# Editing a minibinder against a Trm112 family protein

The target is a Trm112 family protein from unclassified Nitrososphaerota.

Target sequence: MNKKMIEILACPIDKHFPLELFELVSKGEVVSEGIIFCTKCSRFYPIIDEIPDMLPDELRDKNQHIEFLKKYKDDLPSKIVNEGLPWHL

Starting binder sequence: NKKFLRLYAFIASSIRLIEYLEKNPEIKKEFEKYAEEEDLEGLIKIAAYAYDIDVEEAKKMFGV

Co-folded model of the target and the binder:
């Protein structure tokens, strides 16, 4: 994802804007792995293979997203890792 | 097709597109039809109109 896209993305659940961006793996302007976070509802949306997963909860891959949080737990704030929605560690 | 669904949700989460579709119910129906047909070109064309940009710029924005 081009990191400037954070300036135009709204929460797909509550339309909150702006969202927060946490860059985990980047090359220049492109975030290949990261998190988009809604401070209104505490939902996180992982960026995997340069594409954010902003699907509804029931269409998201829980196991993939839990493993993503485990991988980056020391690089992310507790509000995401321990309290984030739709699931956390 | 998980990649298509993720690209769809990414495009659909943009603030200008959300507002554009809310103001234009017939275009919203067309957008949903393109989503059901897995027509990425159709989704991008609508996004390009919502942002007042070229289709090629819209493709670059969303990494298509």

All structures and rankings come from a model's prediction of each interface, not from measurement.

## R6->E/E22->R

The mutant R6->E/E22->R ranks far lower than the starting design. On the binder's first helix, R6 hydrogen-bonds to the backbone of target I48 and I51. Glutamate loses those bonds and puts negative charge beside target D53. On the second helix, R22 gives up the salt bridge to target K15. Either charge reversal could be costly.

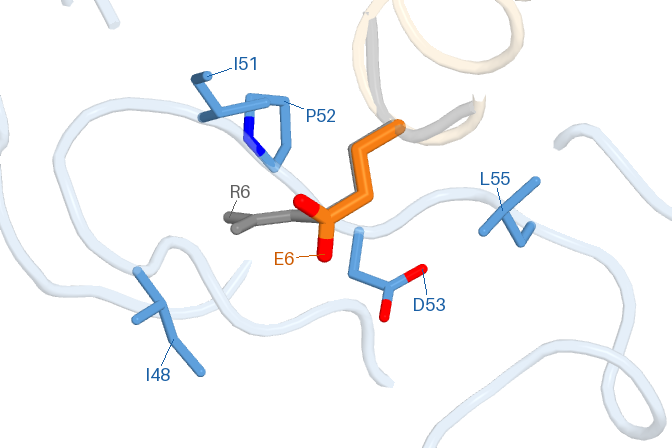
R6->E near target I48, I51 and D53, with the old side chain gray, the new one orange and target residues blue. Throughout, dashed lines are the polar contacts of just the one model drawn; the discussion ignores those that don't recur across predictions.

## F10->Y/Y51->M

With F10->Y/Y51->M the rank is essentially unchanged, and the start remains the running best. Tyrosine at binder position 10 meets target M1, M5, L9 and P52, as phenylalanine does. On the fourth helix, methionine takes over the contact with target I8. Preserved nonpolar packing probably explains the tie.

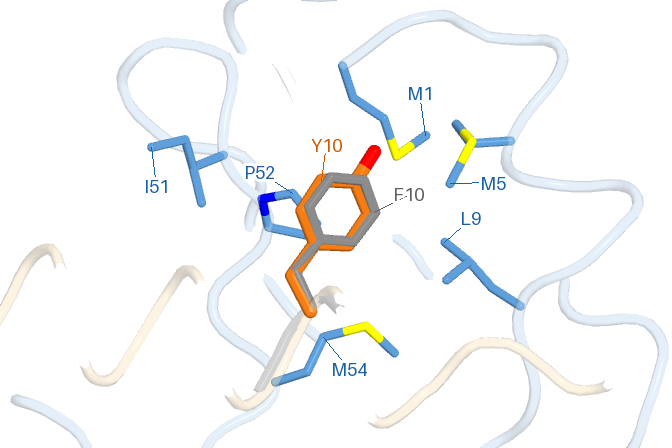
F10->Y among target M1, M5, L9 and P52.

## R6->Q/I15->M/E22->D

R6->Q/I15->M/E22->D ranks lower. Binder M15 keeps isoleucine's contacts with target I8, A10 and F17, so the other edits are likelier causes. Glutamine lacks arginine's reach and loses both bonds to the target backbone, while aspartate, one carbon shorter than glutamate, no longer pairs with target K15.

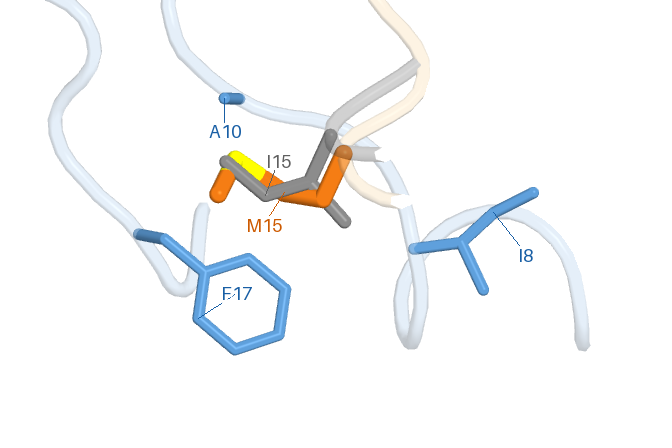
I15->M beside target I8, A10 and F17.

## K2->R/I15->R

K2->R/I15->R ranks higher and becomes the running best. Where binder K2 only grazes target D61, R2 forms a salt bridge with target D53 and a hydrogen bond to the backbone of target L59. Binder R15 retains isoleucine's contacts, and binder M61 now reaches target I8. The new polar bonds plausibly help, although neither edit is tested alone.

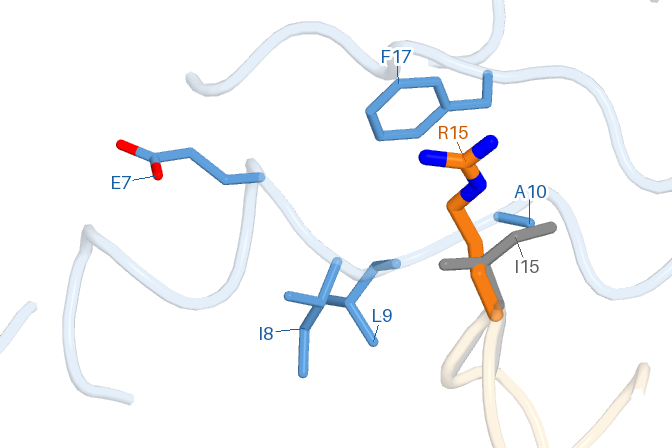
I15->R beside target I8, A10 and F17.

## L5->F/F62->N

The rank falls far lower with L5->F/F62->N. Binder position 5 still rests on target L55, but on the fifth helix, small, polar asparagine gives up most of phenylalanine's contact with target M5. Some packing on target I8 and I48 also disappears. Reduced hydrophobic coverage is a likely cause.

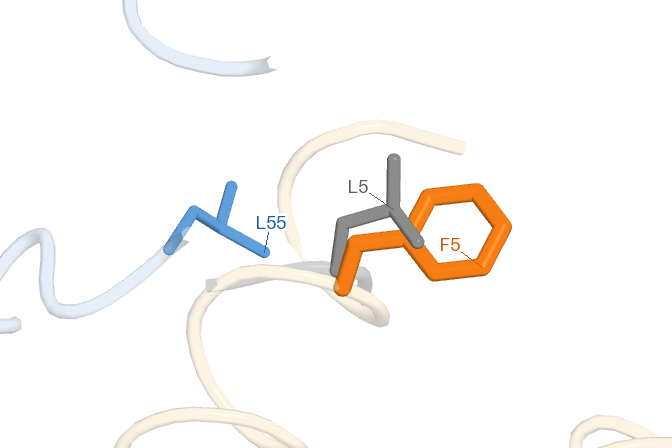
L5->F beside target L55.

## F10->Y/S14->A

F10->Y/S14->A ranks higher, and both edits are carried forward. Binder Y10 keeps the same target partners, while position 14, in the loop after the first helix, only brushes target I8 and L9 before and after. These contacts do not explain the gain. The earlier tie involving F10->Y hints that alanine contributes, but that mutant differed elsewhere too.

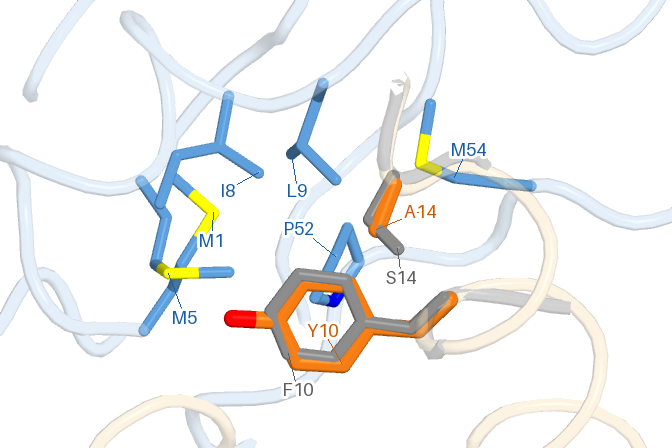
F10->Y/S14->A near target M1, M5, I8, L9 and P52.

## S13->A/R16->P/K28->R

The mutant S13->A/R16->P/K28->R ranks far lower. Binder A13 preserves serine's contacts with target A10 and M54, and position 28 makes no lasting contact either way. P16 gains packing on target I8, but binder I18 leaves target K15 and binder M61 leaves target I8. Proline, with its constrained backbone, may reposition the start of the second helix.

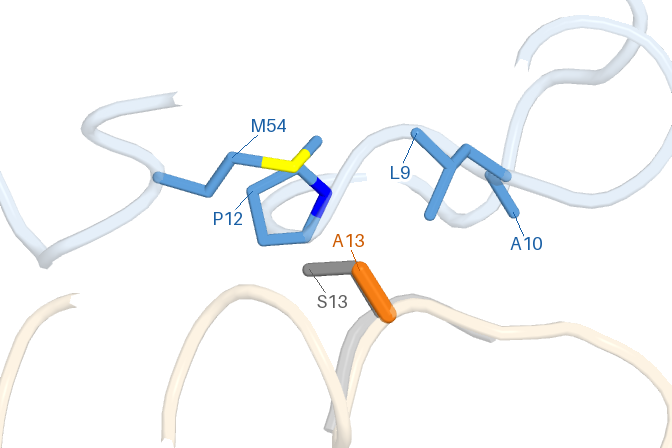
S13->A near target A10 and M54.

## Y10->Q/Y51->F/F62->W

Y10->Q/Y51->F/F62->W ranks far below the running best. The new aromatics at binder positions 51 and 62 still meet target I8 and M5, respectively. Glutamine, however, keeps only target P52, losing M1, M5 and L9. Removing a broad ring from this hydrophobic patch is the most evident liability.

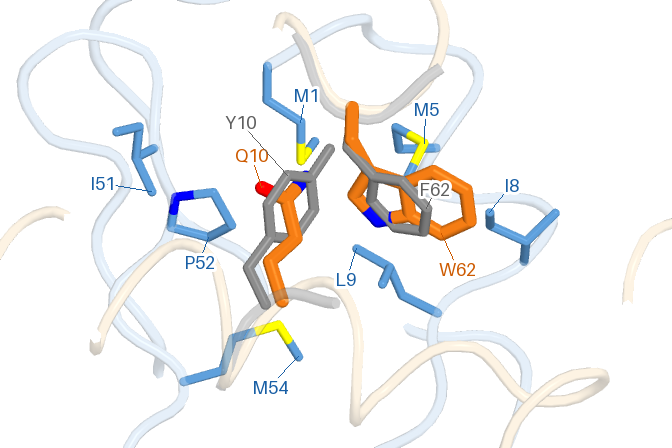
Y10->Q/F62->W near target M1, M5, L9 and P52.

## R2->W/Y10->K

A far lower rank follows R2->W/Y10->K. Tryptophan trades arginine's bonds to target D53 and L59 for packing on L55, and lysine loses target M1 and L9. Binder R6 also switches from the target backbone to D53 and Q64. Its new bonds apparently cannot offset these losses and a charge placed against a nonpolar surface.

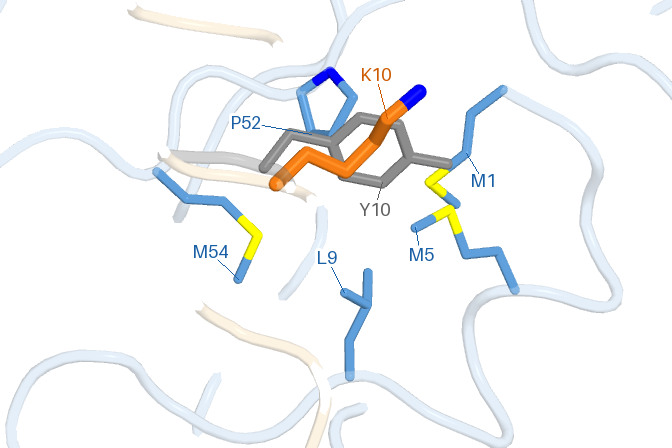
Y10->K among target M1, M5, L9 and P52.

## L7->I/A14->W

L7->I/A14->W ranks much lower. Binder position 7 stays on target I51. Tryptophan reaches target M5 and I8 from the loop, but binder F62 and M61 lose their respective contacts with those same residues. The bulky ring seems to displace existing packing.

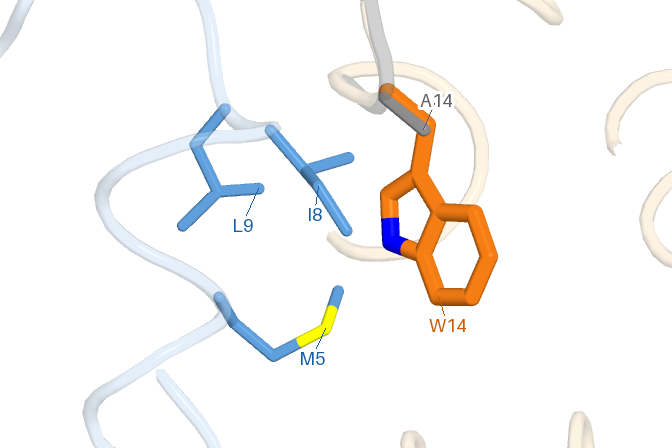
A14->W beside target M5, I8 and L9.

## Y10->V/R15->Q/F62->Y

With Y10->V/R15->Q/F62->Y, the design ranks far lower. Short, branched valine touches target P52 and M54 but misses M1, M5 and L9. Binder Q15 keeps its backbone bond to target I8 while losing target A10, and binder Y62 remains on target M5. As with glutamine and lysine, losing the ring at position 10 is the probable main cost.

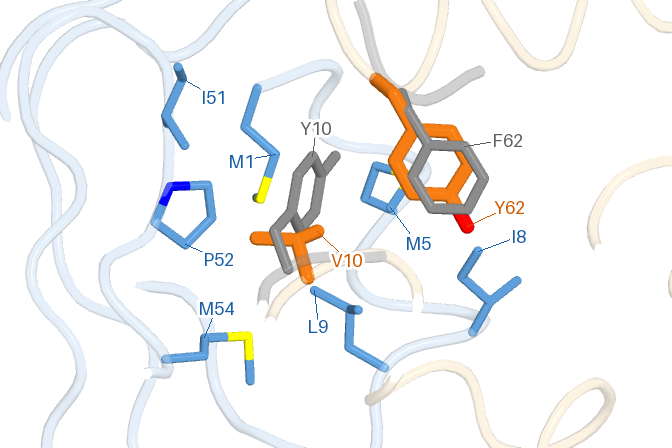
Y10->V/F62->Y near target M5, P52 and M54.

## R2->H/A14->K

The pair R2->H/A14->K ranks far lower. Histidine, shorter and mostly neutral, loses arginine's bonds to target D53 and L59. Lysine settles on target I8, while binder Y51 and M61 lose that residue and binder Y10 loses target M5. This again suggests that a large side chain at position 14 crowds its neighbours.

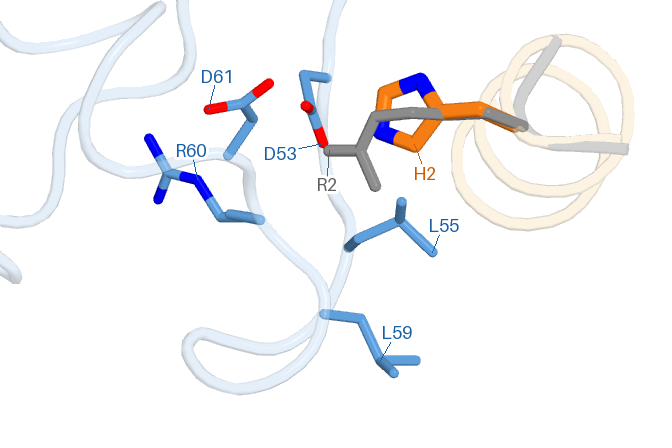
R2->H near target D53, L55, L59 and R60.

## Y10->F/I18->E

Y10->F/I18->E ranks far beneath the running best. Phenylalanine keeps tyrosine's partners. Binder E18 adds a salt bridge to the packing that isoleucine made on target K15, but binder E22 loses its own bridge there. The two acids, a helical turn apart, may compete for one lysine and repel each other, though the missing tyrosine hydroxyl could also matter.

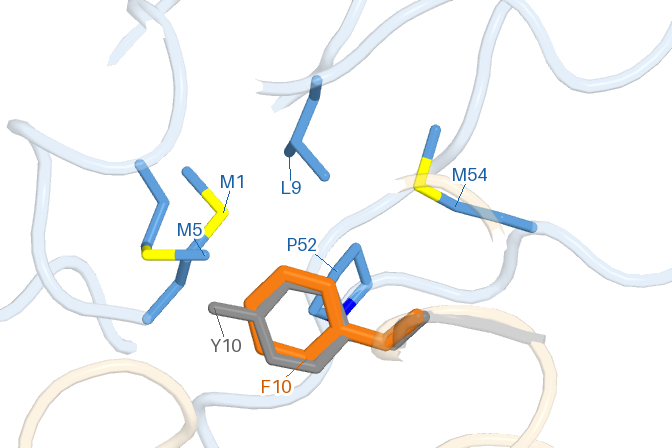
Y10->F among target M1, M5, L9 and P52.

## S13->A/L17->V/I44->L

S13->A/L17->V/I44->L ranks higher and is adopted as the running best. Binder A13 keeps the backbone bond to target A10 and the packing on target M54, while positions 17 and 44 have no stable target contact before or after. Binder R15 regains packing on target I8. The contacts explain little, so the benefit may lie within the binder's fold. The result also suggests that S13->A was not the problem in the proline mutant.

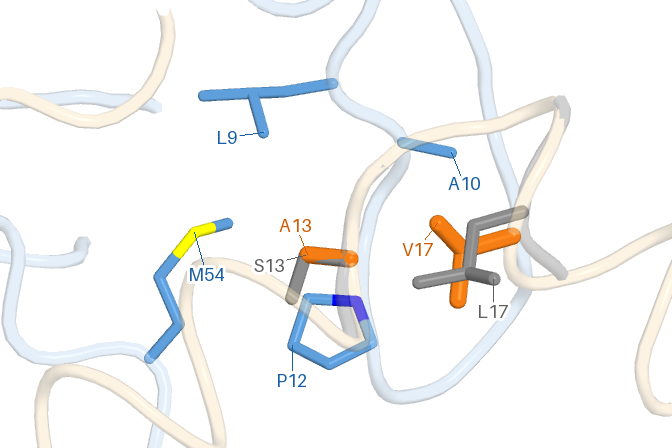
S13->A/L17->V with target L9, A10, P12 and M54.

## R15->A/Y51->M

R15->A/Y51->M ranks about level and is not kept. Alanine loses arginine's packing on target I8 and F17 but retains the backbone bond to I8, and methionine only skims I8 where tyrosine rested against it. Both side chains therefore seem to contribute little here.

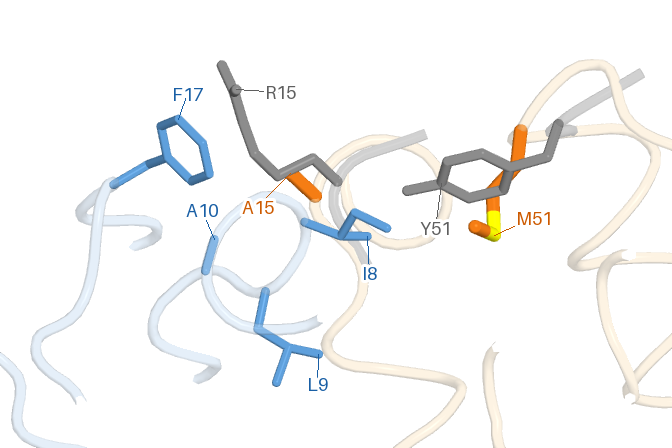
R15->A/Y51->M near target I8 and F17.

## L7->E/I18->V/F62->L

The mutant L7->E/I18->V/F62->L ranks far lower. Charged glutamate loses leucine's contact with target I51, and binder L62 scarcely reaches target M5, although binder V18 still meets target K15. The binder shifts, with R2 moving from target L59 to D49 and I51. Weakening two separate hydrophobic contacts plausibly lets it slide.

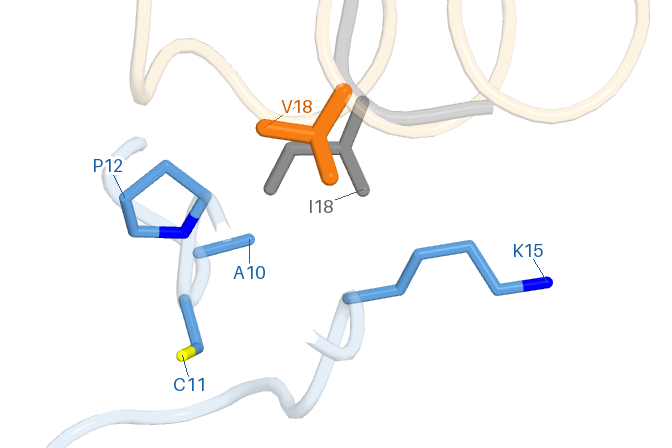
I18->V near target P12 and K15, with the old binder superimposed on the new pose.

## The resulting design and the target's preferences

The overall best carries K2->R/F10->Y/S13->A/S14->A/I15->R/L17->V/I44->L. It ranks far higher than the start, and its interface is predicted with confidence.

Final binder sequence: NRKFLRLYAYIAAARRVIEYLEKNPEIKKEFEKYAEEEDLEGLLKIAAYAYDIDVEEAKKMFGV

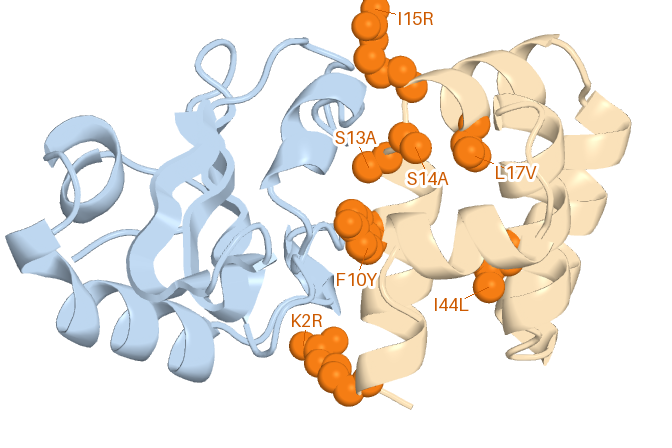
The final complex, with the target pale blue, the binder pale orange and side chains that differ from the start as orange spheres.

Because every mutant combines edits, preferences at single positions are inferences. The predictions favor an aromatic ring at binder position 10, covering target M1, M5, L9 and P52, supported by phenylalanine at 62 on target M5 and leucine at 7 on target I51. Around this packing, they favor arginine at 6 for the backbone of target I48 and I51, and arginine at 2 for that of target L59, though its salt bridge to target D53 is absent from the final model. Target K15 is best served by glutamate at 22 with a nonpolar neighbour at 18.

Binder positions 13 and 15 bond through their backbones to target A10 and I8. Alanine suits 13 and 14, while 15 tolerates both long and short side chains. The predictions disfavor bulk at 14, proline at 16, acids at 6, 7 or 18, and loss of the rings at 10 or 62.